# An antibody Fv against a mycobacterial excisionase family DNA-binding protein

The antibody covers a largely hydrophobic surface of the target, an excisionase family DNA-binding protein from Mycobacteriaceae. This surface comprises a short helix, the turn that follows it, and a stretch near the C-terminus. The binding effects described here, like the structures, come from computation and have not been measured.

Target sequence: MAKKPRTVQPGTYLSIPEVALLIGVTEFSVREMIKDGRLKAYCLGPRIVRLKRDEVESAWQPYGVAR

Starting Fv: VH: QVQLQESGPGLVKPSETLSLTCTVSGGSVSGKFSQWGWIRQPPGKGLEWIGSIVGGINTRYNPSLKSRVTISVDTSKNQFSLKMNSMTAADTAVYYCARIRLYVEPSIDGHYGLYFDYWGQGTLVTVSS VL: QSALTQPPSVSGAPGQRVAISCTGSSANIGAREAVHWYQQLPRTAPKLLIYGNSNRPSGVPDRFSGSQSGTSASLVITGLQPEDEADYFCQSFDRGADAIVFGTGTKVTVL

Computed backbone of the complex, before any changes:
């Protein structure tokens, strides 16, 4: 996981459950996308895994839509 | 401003399939983060979430209804739809379509959740022979 | 059916303060699931009143306020007006039911 950013802005980072709600998938699916590199996650502290909202929004492509 | 309008039959026979459509105006049904949902309310009673769709593809359903519910999007008509199989008298309700938003509190242990910021006017569906 | 319990009714005179509780559990409000509130005027669709525990959308008067603590939430109406007579529903997510859930509803009567 990438290093913690110097400054955390409000609404910049999402937890795995929040990403699941944003894109409409399960938390398991979000974890699988992190493992296979489709989504990038950051470690912001011990047991604190977050994804950057703008990076999720840029990277996510719903299946069945042209890539 | 986004507006939502339900349409479909007001009367459905027992065991038949309900099919409702929600027309979106003042905005697009399309978008990989656009979320839409269906909620129902039996006369004089409370609200029950039926299900939702994100990005025109990813659906989530109330587990109590999941086996008989399908939600889909038709981008060409700027609409999304609800199909519910095997209707019974217990399914008599006002059916609402709504737009869904995600709330995220910015703190590490913050609150989050989905809410419904715009609702259609509702359509009464009666299940009777 | 609902994991969120509200009093069936509350009442107040014009200008008074009323509070509506929304009682949940560790499976919903107590699990950082935010609470949202809807106003339903007679024979109309619900309208968003409060989202994310305490935020008012544009156009909602500041006499409406929401709060959350522990496993419960509260909607407070100050300066009660005749047009506030309606049903009020809280809403969250219940992890036990794996579903969006609405409260049992509260009828506010203006005396």
């Amino acid at each position: 996981m990438a290093k913690k950013p110097r400054t955390v802005q409000p609404g910049t980072y999402l937890s795995i459950p929040e990403v699941a709600l944003l894109i409409g998938v399960t938390e398991f699916s979000v974890r699988e996308m992190i493992k296979d590199g489709r989504l990038k996650a950051y470690c912001l502290g011990p047991r604190i895994v977050r994804l950057k909202r703008d990076e999720v929004e840029s990277a996510w492509q719903p299946y069945g839509v042209a890539r | 401003q986004v507006q939502l309008q339900e349409s479909g039959p007001g009367l459905v026979k027992p065991s038949e399939t309900l099919s409702l459509t929600c027309t979106v105006s003042g905005g697009s049904v399309s978008g990989k983060f656009s979320q839409w949902g269906w909620i129902r309310q039996p006369p004089g009673k409370g609200l029950e979430w039926i299900g939702s769709i994100v990005g025109g593809i990813n659906t989530r359903y109330n587990p109590s209804l999941k086996s008989r519910v399908t939600i889909s999007v038709d981008t060409s008509k700027n609409q999304f739809s609800l199909k519910m199989n095997s209707m019974t008298a217990a399914d008599t309700a006002v059916y609402y379509c709504a737009r869904i938003r995600l709330y995220v509190e910015p703190s590490i242990d913050g609150h989050y959740g989905l809410y419904f910021d715009y609702w259609g006017q509702g359509t009464l569906v009666t299940v009777s022979s | 059916q609902s994991a969120l319990t509200q009093p069936p009714s509350v009442s107040g005179a014009p200008g008074q303060r009323v509070a509506i509780s929304c009682t949940g559990s560790s499976a919903n409000i107590g699990a950082r699931e935010a609470v949202h509130w809807y106003q339903q005027l007679p024979r109309t669709a619900p309208k968003l009143l409060i989202y994310g525990n305490s935020n008012r959308p544009s156009g909602v008067p500041d006499r409406f306020s929401g709060s959350q603590s522990g496993t419960s939430a509260s909607l407070v109406i100050t300066g009660l007006q005749p047009e506030d007579e309606a049903d009020y529903f809280c809403q969250s997510f219940d992890r036990g039911a794996d579903a969006i859930v609405f409260g049992t509803g509260t009828k506010v009567t203006v005396l």

Heavy- and light-chain residues carry the prefixes H: and L:, and target residues have none. Numbering runs sequentially along each chain and follows no antibody scheme.

Initially, CDR-H3 lies over the helix at P17, E18, L21 and L22. CDR-H2 covers I23, G24, P62 and Y63, while CDR-H1 bridges from L22 and I23 to E57 and W60. Each mutant is built on the incumbent, the best design so far, and compared with it.

## CDR-L3 and the tip of CDR-H3

With L:F93Y, the Fv is predicted to bind about as tightly as the starting design. Neither phenylalanine nor tyrosine makes a lasting target contact from this CDR-L3 position, so the added hydroxyl has no evident partner. The mutation is not retained.

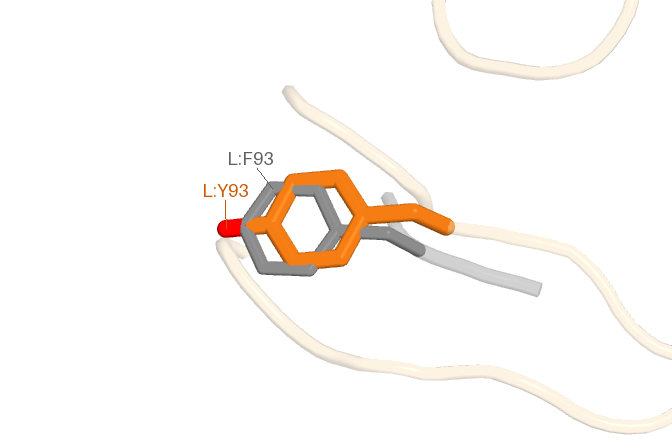
L:F93Y with no target residue near enough to draw; close-ups show the old side chain in gray, the new in orange and target residues in blue. In every panel, a dashed line is a polar contact in that particular model; the text counts only contacts that most of the models share.

Should H:P106D and L:F93Y be made together, predicted recognition improves. In CDR-H3, the aspartate gives up the proline's contact with P10 and finds no stable replacement. However, L:Y93 now rests against L21, H:R60 hydrogen-bonds to the V25 backbone, and L:R95 forms a salt bridge with E27. Since L:F93Y alone is neutral, the gain appears to need H:P106D, perhaps acting indirectly through a more flexible loop. Both mutations enter the incumbent.

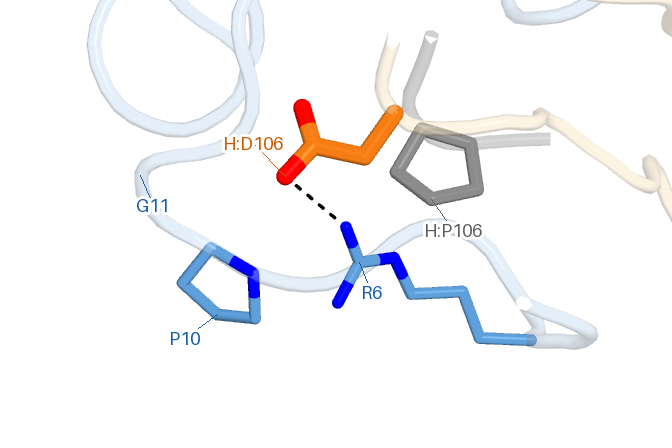
H:P106D beside target residues R6, P10 and G11.

## The heavy-chain loops over the hydrophobic patch

H:G56W weakens the predicted interaction. The CDR-H2 glycine hydrogen-bonds to Y63 through its backbone, whereas tryptophan lies against P62 and loses that bond. The added nonpolar contact apparently fails to compensate for disturbing a close backbone approach.

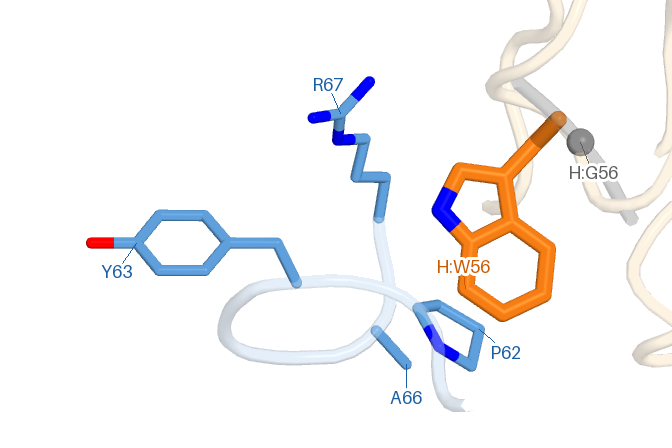
H:G56W with target residues P62, Y63, A66 and R67.

For H:G31H with H:L114I, computed binding deteriorates sharply. In CDR-H1, glycine grazes Y63 and histidine holds no persistent contact. In CDR-H3, isoleucine meets L21 just as leucine does. These small differences do not explain the loss, and neither mutation can be singled out.

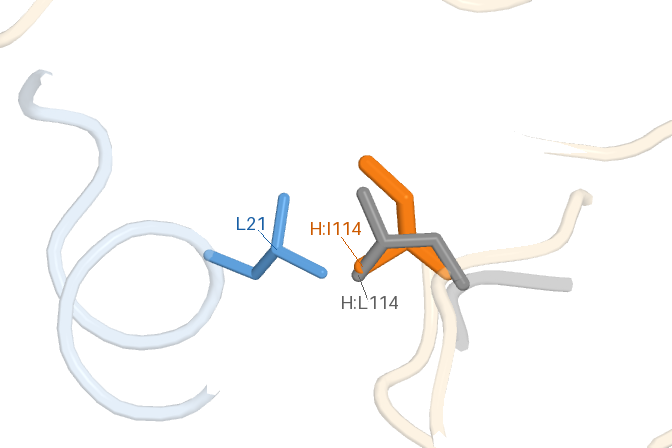
H:L114I next to target residue L21.

When it comes to H:V54A, predicted binding gets much worse. This CDR-H2 valine sits against I23 and G24, while alanine only brushes these residues and W60. H:Q35 gains a hydrogen bond to the L22 backbone, but L:Y93 loses L21. Removing two methyl groups probably leaves the center of the interface underfilled.

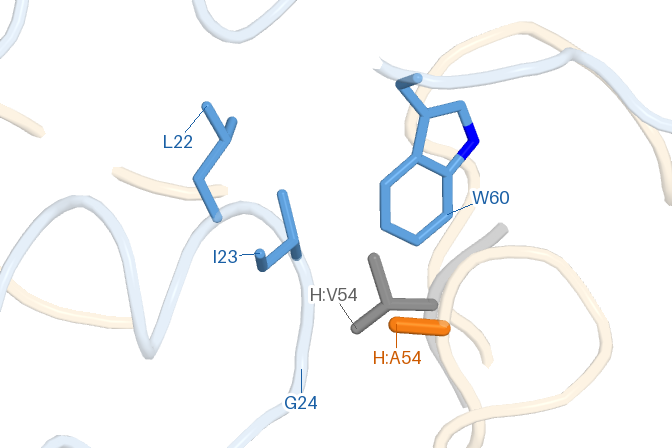
H:V54A among target residues L22, I23, G24 and W60.

The H:F33H mutant is predicted to bind far more loosely. The CDR-H1 phenylalanine nestles among L22, I23, R53, E57 and W60; with histidine, the complex cannot be modelled reliably. A smaller, more polar ring is likely a poor match for a site lined by leucine, isoleucine and tryptophan.

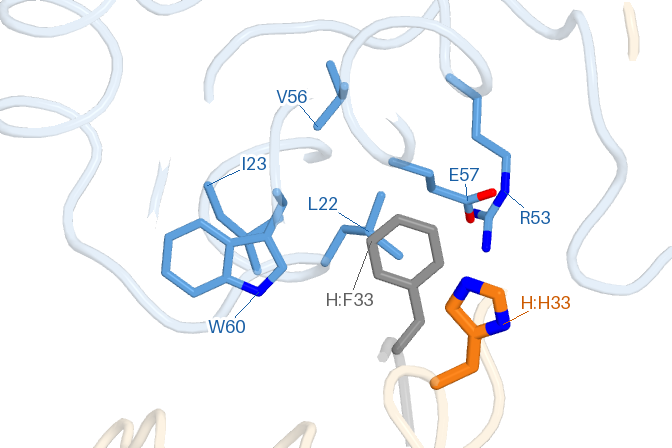
H:F33H with target residues L22, I23, R53, V56, E57 and W60.

Should H:G55L be combined with L:E33F, predicted recognition deteriorates severely. H:G55 in CDR-H2 skims W60, P62 and Y63, and L:E33 in CDR-L1 lies just within reach of L21. The mutant has no dependable binding geometry. Either larger side chain could crowd the interface, but their effects are not separated.

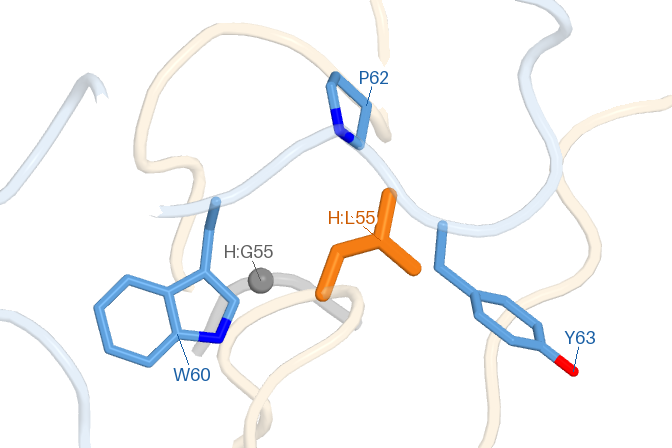
H:G55L near target residues W60, P62 and Y63.

H:L102P together with H:Y103V greatly weakens the modelled interaction. H:L102 covers L21 and L22, whereas its CDR-H3 neighbor H:Y103 has no consistent contact. The mutant's placement is uncertain. Proline may both remove hydrophobic packing and distort the loop, although the valine could also contribute.

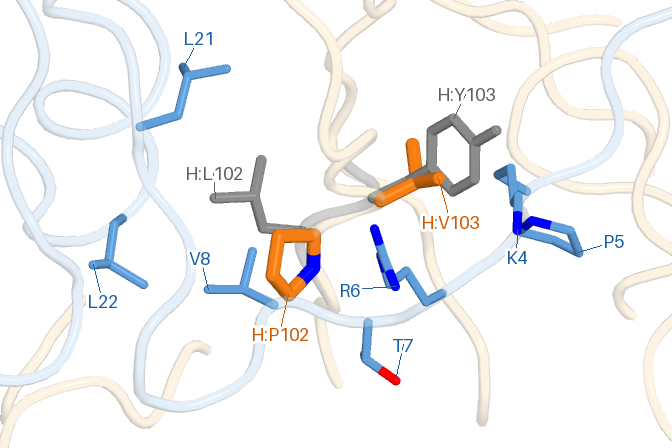
H:L102P and H:Y103V laid onto the earlier design's pose, with target residues K4 to V8, L21 and L22.

## The light chain at L21

For L:Y93W, predicted binding improves over the incumbent. Tryptophan keeps the tyrosine's contact with L21, and H:R60 gains packing against G24. The broader indole ring plausibly covers the leucine more fully and helps seat the neighboring heavy chain. This mutant, which still carries H:P106D, becomes the incumbent.

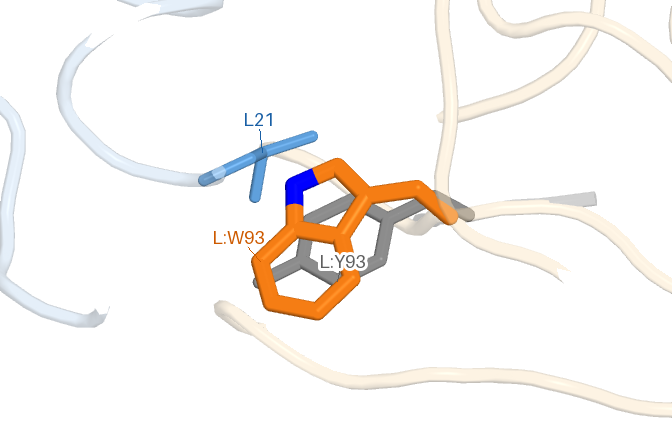
L:Y93W against target residue L21.

## The C-terminal stretch

As for H:G55D, predicted binding gets worse. Aspartate replaces the glycine's glancing contacts with a hydrogen bond to W60, and H:F33 reaches V56, but H:I57 loses P62. Fitting a charged side chain into this close, mostly nonpolar space may cost more than the new bond returns.

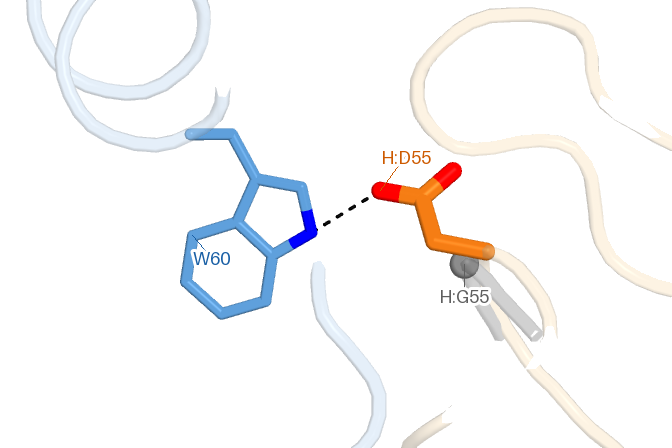
H:G55D and target residue W60, with the old binder laid onto the new pose.

With H:K32R and H:D106H, the Fv is expected to bind much more loosely. In CDR-H1, arginine preserves the lysine's contact with P62 and its hydrogen bond to the E57 backbone, and adds a bond to the W60 backbone. Histidine settles against T12, where aspartate only grazes K4 and T12. Elsewhere, H:R60 loses its packing on G24 and L:R95 loses P17. These distant losses may outweigh the local gains, but cannot be assigned to either mutation.

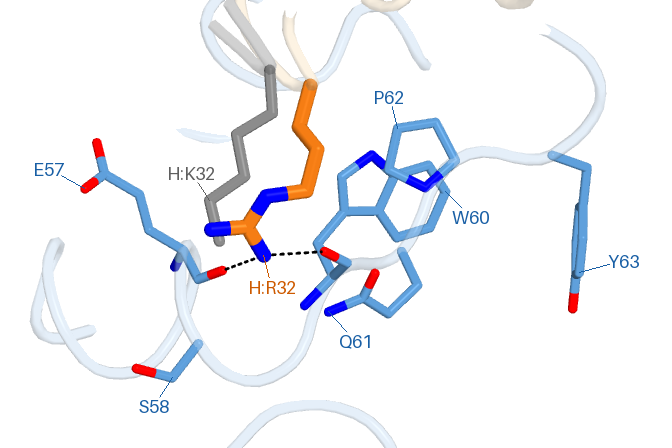
H:K32R with target residues E57, S58 and W60 to Y63.

## The helix and its adjoining turn

Should H:V54L and H:G113M be introduced, predicted recognition falls steeply. The incumbent's valine fits against I23, G24 and W60, and the CDR-H3 glycine lightly touches L21. No reliable arrangement emerges for the mutant. Both mutations add bulk close to the target, so overpacking at either site is plausible.

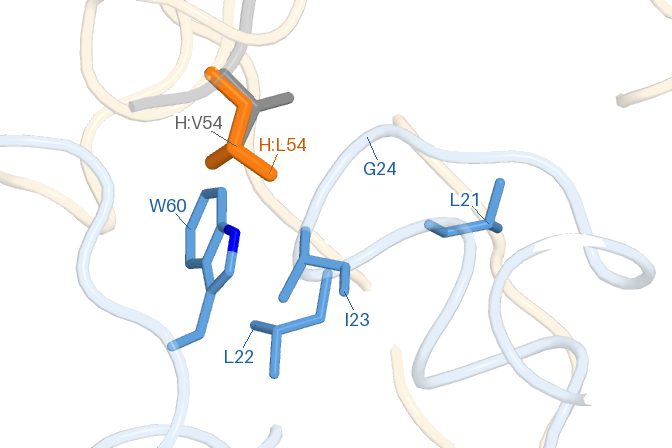
H:V54L laid onto the earlier design's pose, with target residues L21 to G24 and W60.

The pairing of H:V54F with H:Y112H markedly weakens the computed interaction. Phenylalanine keeps I23 and G24 but loses W60. In CDR-H3, tyrosine spans P17, E18 and L21, whereas histidine contacts only E18, to which it hydrogen-bonds. H:Q35 gains a bond to the L22 backbone and H:N58 reaches W60, but L:R95 loses P17. Poorer fit at the turn, reduced coverage of the helix, or both could be responsible.

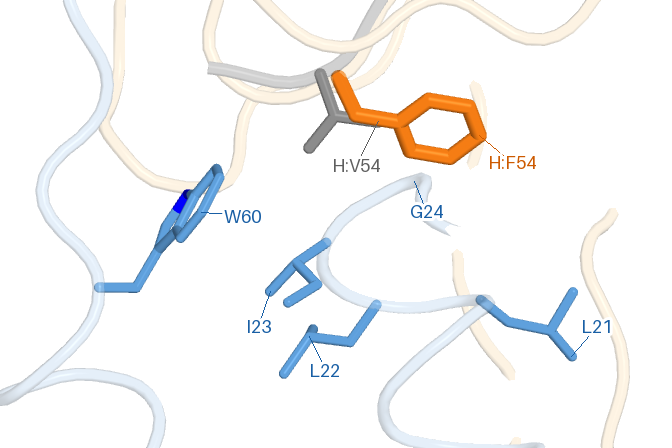
H:V54F with target residues L21 to G24 and W60.

For H:Y112F alone, predicted binding deteriorates substantially. The ring retains E18 and L21 but loses P17, and the Fv shifts on the target. Packing of H:R60 on G24, L:W93 on L21 and L:R95 on P17 also disappears. The tyrosine hydroxyl therefore seems to help position the Fv, although it shows no hydrogen bond to the target. Notably, neither histidine nor phenylalanine reaches P17.

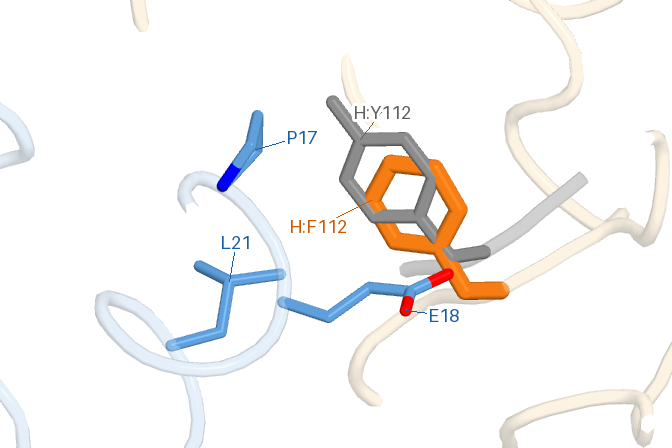
H:Y112F over target residues P17, E18 and L21.

Turning to H:R60V with H:G110Y, modelled binding gets far worse. The CDR-H2 arginine lies along G24 and hydrogen-bonds to the V25 backbone, while the CDR-H3 glycine makes marginal contact with E18. The mutant cannot be placed with confidence. A valine side chain cannot supply that bond, and tyrosine may crowd the helix; either could account for the result.

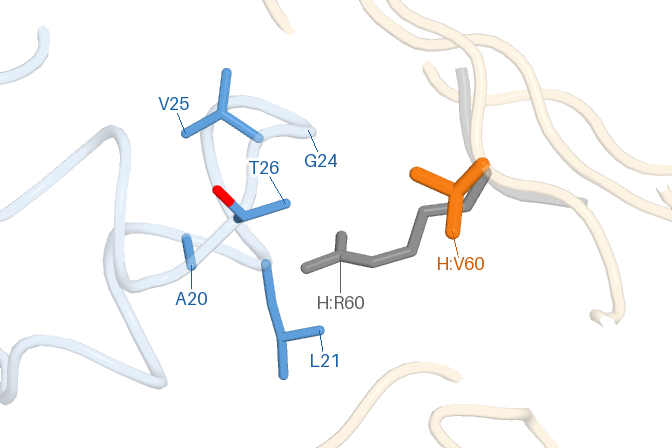
H:R60V beside target residues A20, L21, G24, V25 and T26.

## CDR-H2 at P62 and Y63

The H:I57M mutant is predicted to bind much like the incumbent. Methionine contacts P62 as isoleucine does, and H:Y103 picks up P5 with no clear benefit. The position seems to accept either nonpolar shape, and isoleucine stays.

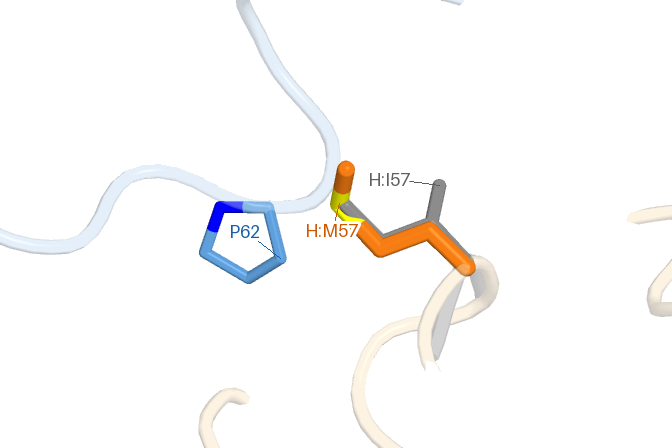
H:I57M against target residue P62.

Should H:G56S accompany H:S107G, predicted recognition deteriorates strongly. The backbone hydrogen bond from H:G56 to Y63 is lost, and position H:107 in CDR-H3 has no sustained contact before or after. The Fv also moves, and H:R60 no longer rests on G24. Loss of the Y63 bond echoes H:G56W and suggests a preference for glycine, though added CDR-H3 flexibility may share responsibility.

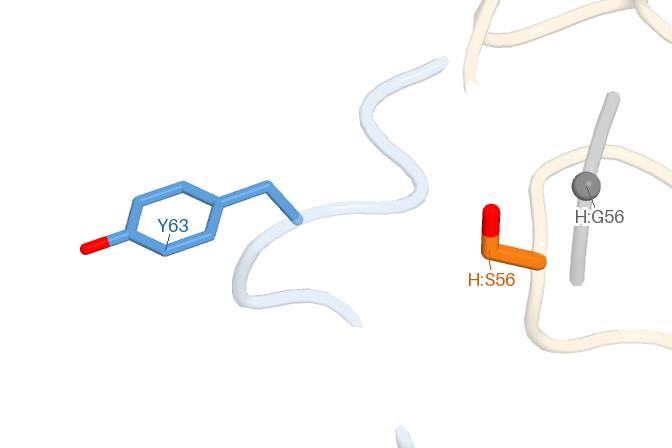
H:G56S near target residue Y63.

## The resulting interface

The best design overall carries H:P106D and L:F93W, the latter reached by way of tyrosine. It is predicted to bind far better than the starting Fv, with moderate confidence in the modelled interface.

Final Fv: VH: QVQLQESGPGLVKPSETLSLTCTVSGGSVSGKFSQWGWIRQPPGKGLEWIGSIVGGINTRYNPSLKSRVTISVDTSKNQFSLKMNSMTAADTAVYYCARIRLYVEDSIDGHYGLYFDYWGQGTLVTVSS VL: QSALTQPPSVSGAPGQRVAISCTGSSANIGAREAVHWYQQLPRTAPKLLIYGNSNRPSGVPDRFSGSQSGTSASLVITGLQPEDEADYFCQSWDRGADAIVFGTGTKVTVL

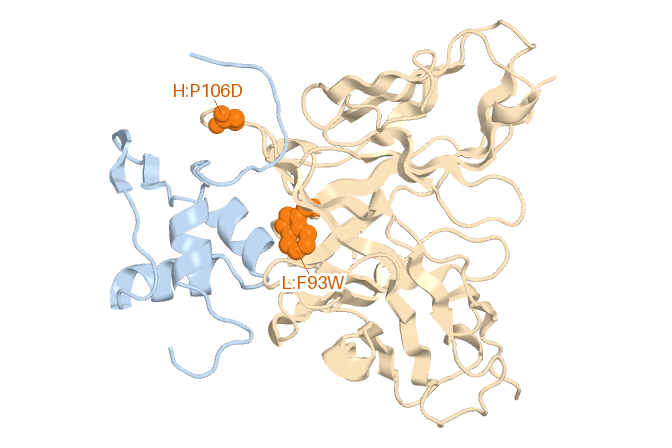
The final complex, with the target in pale blue, the binder in pale orange and side chains that differ from the start as orange spheres.

The predictions favor close nonpolar coverage of L21, L22, I23 and W60. H:L102, H:L114 and a large aromatic at L:93, preferably tryptophan, surround L21. Phenylalanine is preferred to histidine at H:33, tyrosine best spans P17, E18 and L21 from H:112, and valine appears to be the appropriate size at H:54. At P62, H:57 can be isoleucine or methionine.

The favored design supplements this packing with hydrogen bonds to the target backbone from H:K32, H:Q35, H:N58 and H:R60, and a salt bridge from L:R95 to E27. Aspartate at H:106 is favored over proline alongside the light-chain change, despite making little direct contact.

The predictions argue against replacing the glycines at H:55 and H:56, shrinking H:V54 or removing the H:Y112 hydroxyl. Enlarging H:V54 also looks unfavorable, although that evidence comes only from paired mutations. A new hydrogen bond offers no predicted advantage in the mutants where it comes at the expense of established packing.